# Substitutions in a nanobody designed against a Roadblock/LC7 protein

The target is a bacterial Roadblock/LC7 domain-containing protein.

Target sequence: MKLHPEAEAFCREKLGGLIDRCEGAYGAILSTIDGNELTAATQRELPTSRIAAMSSSLVALGETMAREARQQACKFVIVENSDGYAVTMRITPRLVLTSFAGKQANLGMLLSSSRATADVIASSVKTS

Starting nanobody, numbered sequentially along the chain: QVQLVESGGSLVQPGGSLRLSCAASGRTSRIYAIGWFRQAPGKEREFVAAIRWRDGSTNYADSAKGRFTLSRDNTKNTVYLQMNSLKPDDTAVYYCAAMKLKRETYPAENFDYWGQGTQVTVSS

Folding the sequences together gives this model.
Amino acid sequence: MKLHPEAEAFCREKLGGLIDRCEGAYGAILSTIDGNELTAATQRELPTSRIAAMSSSLVALGETMAREARQQACKFVIVENSDGYAVTMRITPRLVLTSFAGKQANLGMLLSSSRATADVIASSVKTS
Amino acid sequence: QVQLVESGGSLVQPGGSLRLSCAASGRTSRIYAIGWFRQAPGKEREFVAAIRWRDGSTNYADSAKGRFTLSRDNTKNTVYLQMNSLKPDDTAVYYCAAMKLKRETYPAENFDYWGQGTQVTVSS
């Protein structure tokens, strides 16, 4: 699956906005649930194609865990690391958003900014 | 959000050397790369060189290779363009620019913040 050039540019702009609004954020990747990278905005060198594949697996496991625990929908998968955070989420039946921020970032802000960005992108994909 | 100030532009003789400085301030953690561009009278702005902020990797236009060296002072938010073997064709206003997000190429439209420019004149 690939985005039309206009849709890709729009999505990349919105990912850039996430990074700009969220202090400490340095990367955001839009990908398919099958693990294929669609577009990315980064301030650091990141292996975005490999991360897209990993994000697909994280979402699948998070959704399975939520279902098995009877917690309904999986909203976020959060990986807190020594030097930062990774947050991944399904934003439509086919699309995944993954964002990265440094350890100094506010996790709540990262989560809320990621969800806001996801909602904007999900609206755009539906209409195109 | 990022301010860039160039300095070091001057009149020099052909074959001479000049060092330009670009001081960055503001939200410099938002910089992916710093580039130098130049614009000669009657010409479009052209890429000269770029340096990635975090790892110091450089990229040079063909016209700059072998003559110009781009470096960063790790203790300051300053980038230097050392220009050697200057030619009259190097006469231009030189601009420092900052790229916020990674892009694969260095056209001027990929840069988000720009300095005021510094004049370099190479004349006999």

All structures and effects described here are computed predictions, unverified by experiment.

## Candidate 1: R30->N

If we introduce R30->N into the starting nanobody, our first template, we see looser predicted binding. This CDR1 position trades a long, positive side chain for a short, neutral amide. Neither version can be placed reliably on the target, so contacts cannot explain the loss.

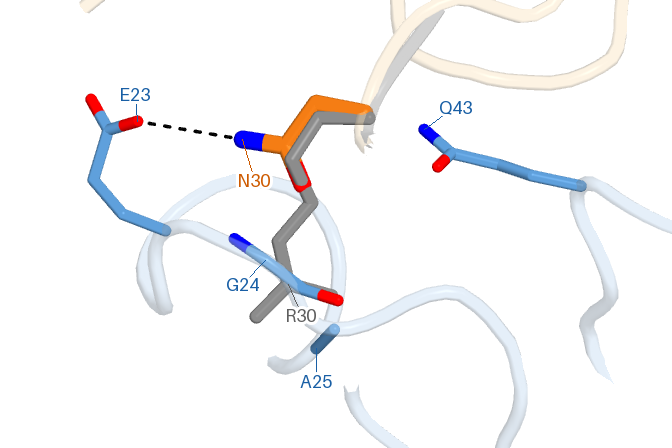
R30->N near target E23, A25 and Q43, with the old binder overlaid on the new pose (old side chain gray, new orange, target residues blue). Dashes in these pictures mark polar contacts in a single prediction; the text follows the consensus of the predictions, so the two can differ.

## Candidate 2: R52->S, L101->I and K102->R

The verdict on R52->S, L101->I and K102->R is reduced predicted binding. CDR2 loses a positive charge, while the CDR3 substitutions alter shape but preserve chemical character. The binding mode remains uncertain, and no single substitution can be blamed. The template stays.

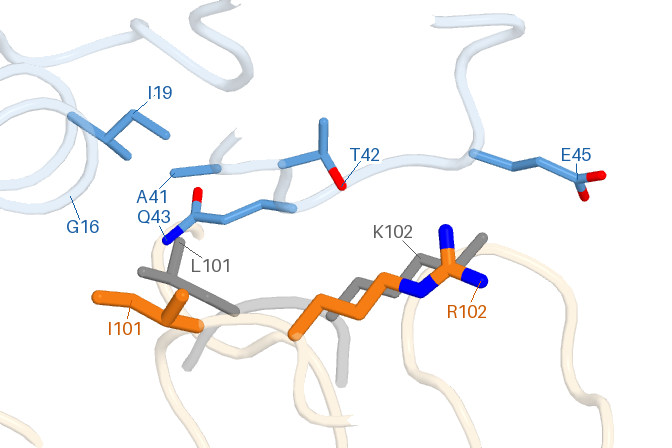
L101->I and K102->R near target G16, I19, Q43 and E45.

## Candidate 3: S29->R, Y32->S and R54->F

Together, S29->R, Y32->S and R54->F are predicted to leave the nanobody binding less tightly. CDR1 gains a charge and loses an aromatic ring, while CDR2 does the reverse. No dependable interface emerges to interpret, and all three are dropped.

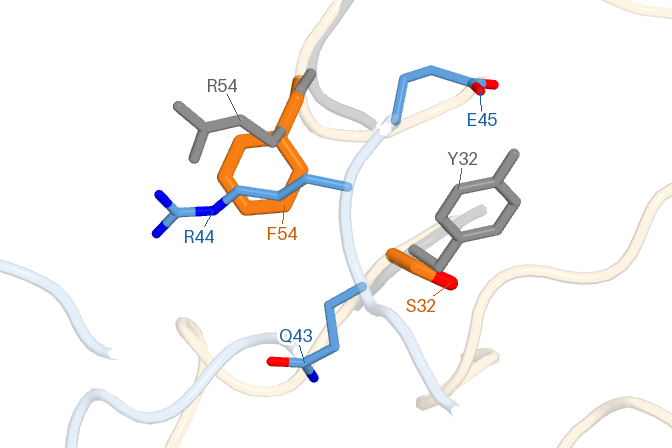
R54->F and Y32->S near target Q43, R44 and E45.

## Candidate 4: R30->K and R52->E

As a result of R30->K and R52->E, predicted affinity decreases. The first preserves a positive charge and the second reverses one. Reversal is the bigger chemical change, but without reliable contacts or separate tests we cannot hold it responsible. We keep the template.

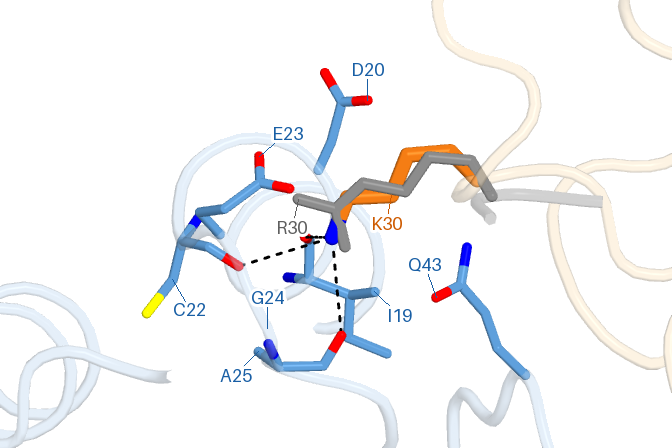
R30->K near target I19, C22, A25 and Q43.

## Candidate 5: R30->N, Y32->R and K100->T

The sequence containing R30->N, Y32->R and K100->T is predicted to bind more loosely. Binder positions 30 and 100 become short and neutral, while position 32 becomes positive. Its placement is too uncertain to suggest a cause, and it is set aside.

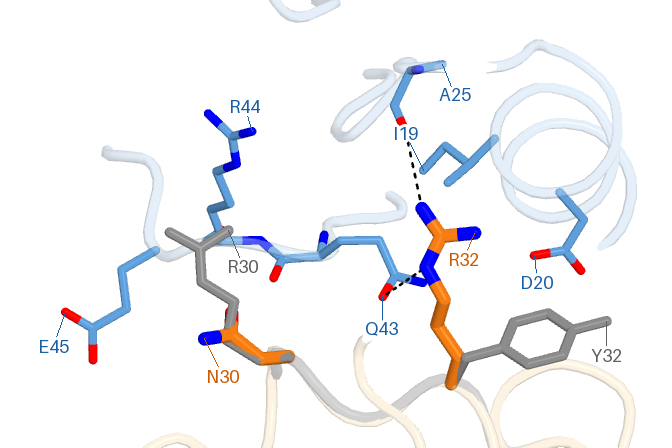
R30->N and Y32->R near target I19, Q43 and E45, with the old binder overlaid on the new pose.

## Candidate 6: K100->N and K102->Y

If we introduce K100->N and K102->Y, modelled binding loosens. Two flexible, positive CDR3 side chains give way to an amide and an aromatic ring. Charge may matter here, though there is no trustworthy interface to confirm it. Both lysines stay.

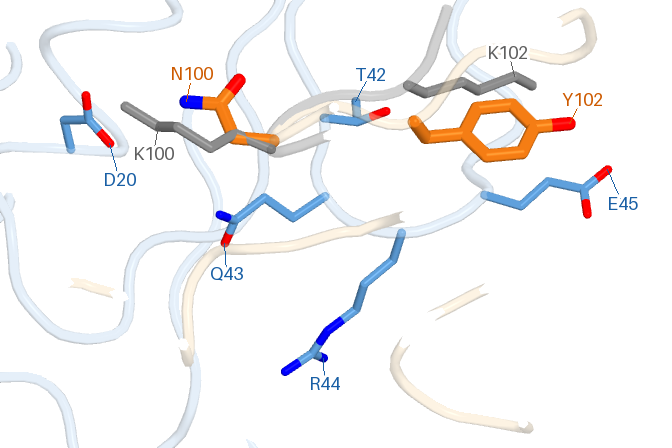
K100->N and K102->Y near target D20, T42 and E45.

## Candidate 7: K100->A

The verdict on K100->A is reduced predicted binding. Because this substitution comes alone, it suggests that the binder's lysine supplies something a methyl group cannot, perhaps charge or reach. Its partners are unresolved, and the starting sequence remains the template.

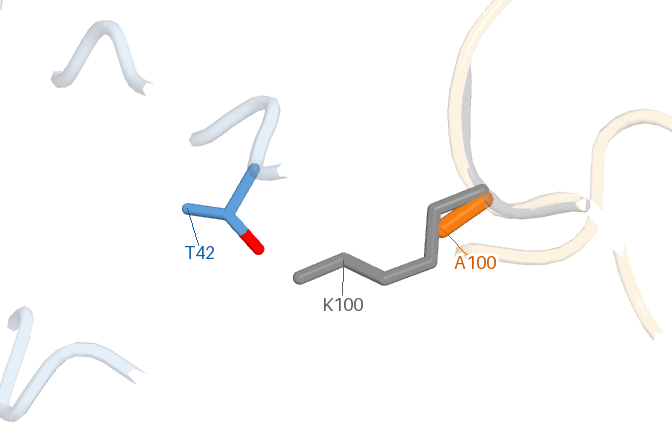
K100->A near target T42, with the old binder overlaid on the new pose.

## Candidate 8: L101->F

L101->F is expected to leave the nanobody binding more tightly. Whereas the leucine version has no settled position, this one forms a credible interface, with F101 in CDR3 resting against target G16, I19, A41 and Q43.

Target G16 and I19 lie in a helix, and A41 in a strand. Glycine and alanine leave room for a bulky neighbor, so a broad, flat ring plausibly covers this largely nonpolar patch better than leucine does. This candidate becomes the template.

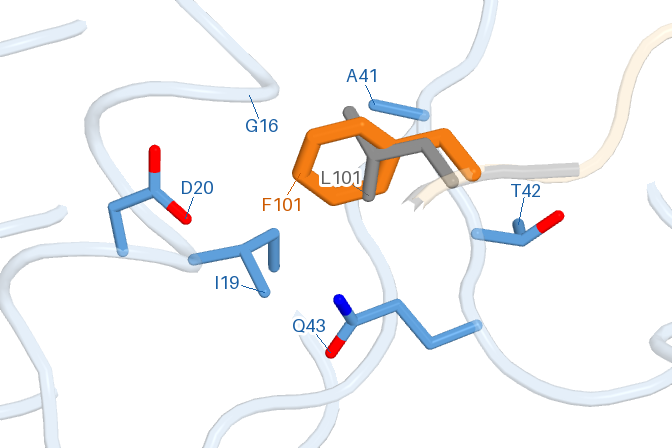
L101->F near target G16, I19, A41 and Q43.

## Candidate 9: K100->R and K102->P

As a result of K100->R and K102->P, predicted affinity falls sharply, and the binding mode becomes uncertain. In the template, K100 forms a salt bridge with target D20, and its backbone hydrogen-bonds to target Q43. Binder K102 lies against target E45, pairs with its charge, and makes a backbone-to-backbone hydrogen bond with target T42.

Proline lacks both the charge and a backbone NH, and it constrains the loop. That makes it a natural suspect, although arginine at 100 may contribute. Neither is kept.

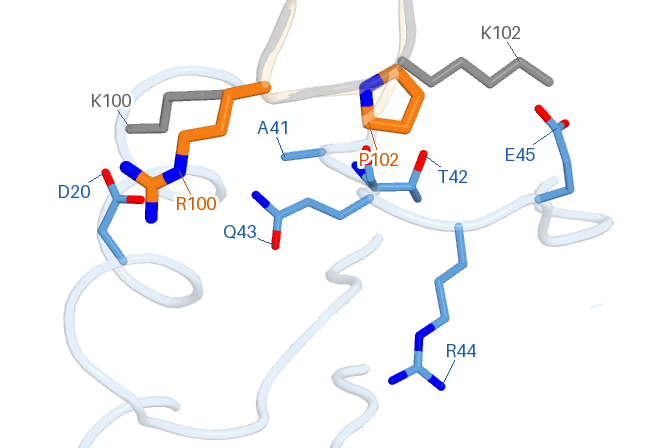
K100->R and K102->P near target D20, T42 and E45, overlaid on the template's pose.

## Candidate 10: R30->K, D55->E and R103->K

The sequence containing R30->K, D55->E and R103->K binds more tightly in the model and becomes the template. Binder R30 hydrogen-bonds to the backbone of target I19 and A25. K30 keeps those bonds and adds the backbone of target C22, while giving up a side-chain bond to target Q43. Lysine's compact charged tip may suit the carbonyls near this helix end.

Binder R103 sits near the similarly positive target R12, whereas K103 has no lasting contact, possibly easing repulsion. Binder E55 reaches target E45, which D55 does not, though this brings negative charges together. The credit belongs to the set.

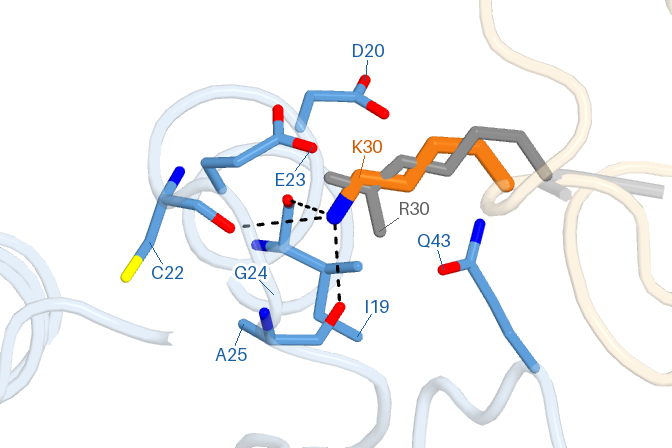
R30->K near target I19, C22, A25 and Q43.

## Candidate 11: Y32->L, R54->H and F101->V

If we introduce Y32->L, R54->H and F101->V, we see far looser predicted binding and no reliable placement. Template Y32 touches target Q43 and hydrogen-bonds to target E45, a bond leucine's side chain cannot make. Valine offers much less surface than F101 to the patch around target I19, and histidine replaces an arginine lying against target R44. Any of these could matter, and all are dropped.

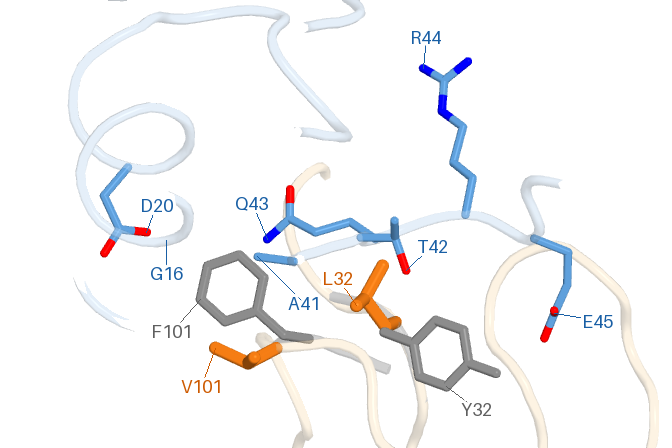
F101->V and Y32->L near target G16, A41, Q43 and E45, overlaid on the template's pose.

## Candidate 12: Y32->L and R54->I

The verdict on Y32->L and R54->I is greatly reduced predicted binding. The interface loses definition even with binder F101 intact. Isoleucine removes the like charge beside target R44, but any benefit is outweighed. Losing the tyrosine's bond to target E45 would fit both this result and the previous one, though position 54 changes each time. The template stands.

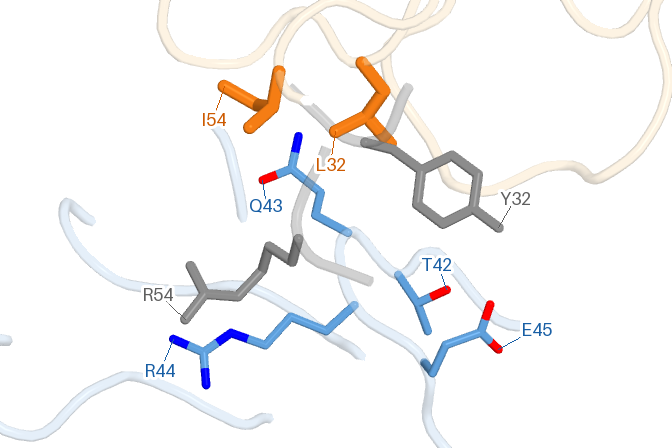
Y32->L and R54->I near target Q43, R44 and E45.

## Candidate 13: K30->Y and E55->Q

K30->Y and E55->Q are predicted to leave the nanobody binding much less tightly, with no clear docking position. Glutamine should ease repulsion from target E45, but a bulky tyrosine is unlikely to reproduce lysine's bonds to the backbone of target I19, C22 and A25. Position 30 is therefore the likelier, though unproven, cause. Neither substitution is retained.

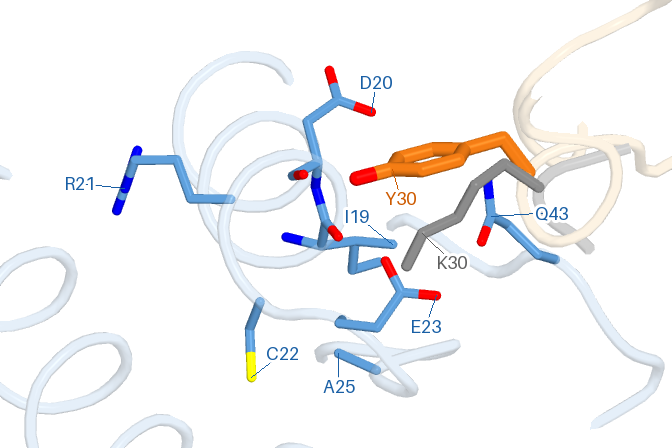
K30->Y near target I19, C22 and A25, overlaid on the template's pose.

## Candidate 14: R27->K, R54->G and F101->Y

As a result of R27->K, R54->G and F101->Y, computed affinity decreases. In CDR1, R27 bonds to the backbone of target D20 and forms a salt bridge with target E23, but K27 sustains neither interaction. Glycine at 54 gives up the contact with target R44.

Binder Y101 still touches target G16, I19 and Q43, loses A41, and adds hydrogen bonds to D20 and the G16 backbone. The losses apparently outweigh these new bonds, but tyrosine's own effect is unknown. The template is unchanged.

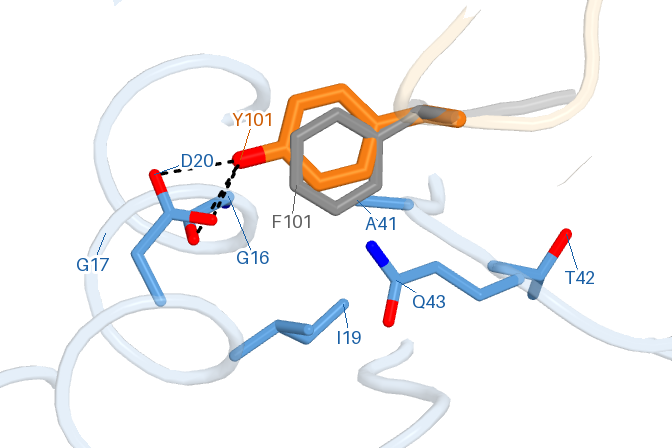
F101->Y near target G16, I19, D20 and Q43.

## Candidate 15: R54->Y and P107->A

The sequence containing R54->Y and P107->A is predicted to bind far more tightly and becomes the template. Binder R54 holds a positive charge against target R44. Y54 preserves the close contact and replaces that likely repulsion with a hydrogen bond, while binder E55 now also leans on R44.

An aromatic ring is generally a good partner for arginine's flat, charged group. Position 107 in CDR3 has no persistent target contact before or after, so tyrosine is the easier explanation, but removing proline could also help by changing the loop.

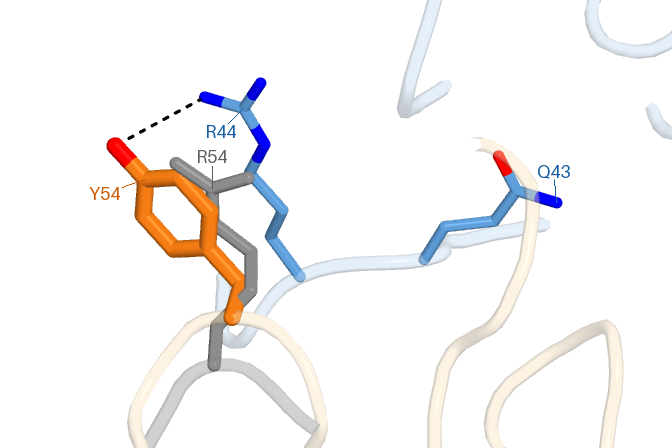
R54->Y near target Q43 and R44.

## Candidate 16: K30->T and K102->Q

If we introduce K30->T and K102->Q, predicted binding becomes much looser and the complex poorly defined. Threonine is probably too short to reach the backbone of target I19, C22 and A25 as K30 does. Glutamine is polar but cannot preserve K102's salt bridge with target E45. Their effects cannot be separated, and both lysines stay.

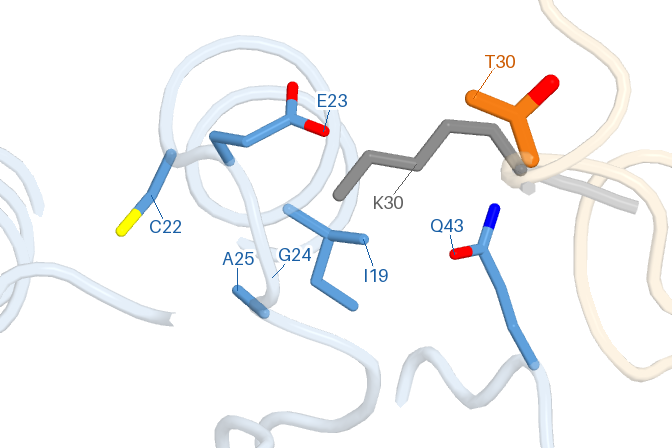
K30->T near target I19, C22 and A25, overlaid on the template's pose.

## Candidate 17: Y32->D

The verdict on Y32->D is greatly reduced predicted binding, with no dependable interface. Template Y32 lies along target Q43, R44 and E45 and hydrogen-bonds to E45. Aspartate removes the ring and would put a negative charge near that glutamate. This lone substitution supports a role for tyrosine's size and hydroxyl, consistent with the losses in candidates carrying serine, arginine or leucine here. Y32 stays.

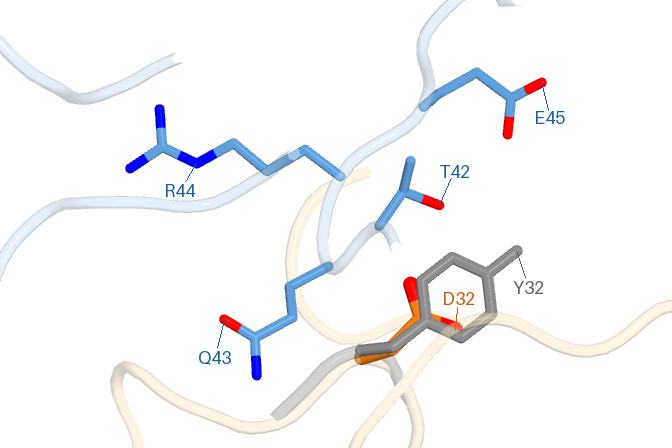
Y32->D near target Q43, R44 and E45.

## The final design and what the target favors

The best design is candidate 15, which carries R30->K, R54->Y, D55->E, L101->F, R103->K and P107->A. Its predicted binding is far better than the starting nanobody's, although confidence in its interface is only moderate.

Final sequence: QVQLVESGGSLVQPGGSLRLSCAASGRTSKIYAIGWFRQAPGKEREFVAAIRWYEGSTNYADSAKGRFTLSRDNTKNTVYLQMNSLKPDDTAVYYCAAMKFKKETYAAENFDYWGQGTQVTVSS

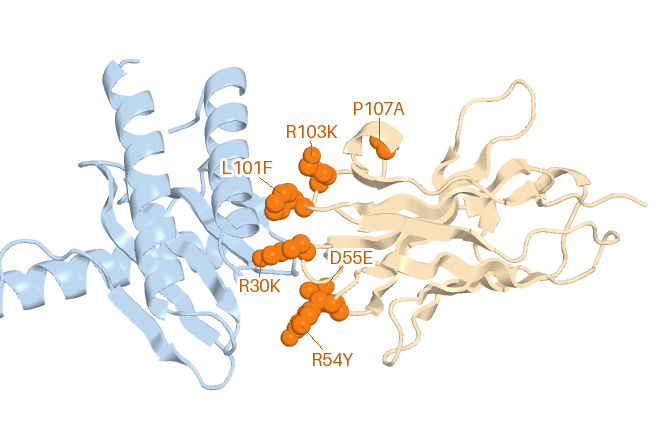
The final complex, with the target pale blue, the binder pale orange and side chains that differ from the start as orange spheres.

The predictions favor a binder that spans the target's helix end around I19 and its stretch from A41 to E45. Aromatic side chains carry much of this interface: phenylalanine at 101 over the nonpolar patch, tyrosine at 32 along target Q43 to E45, and tyrosine at 54 against target R44.

Long, positive side chains supply the main polar contacts. Binder K30 and R27 bond to the target backbone, K100 pairs with target D20, and R52 and K102 pair with target E45.

The predictions disfavor shortening or neutralizing those side chains, removing the rings at 32 and 101, putting proline at 102, or facing target R44 with another arginine where tyrosine could sit. Evidence is most direct at binder positions 32, 100 and 101, each changed alone. Elsewhere, the preferences are inferred from contacts and combined substitutions.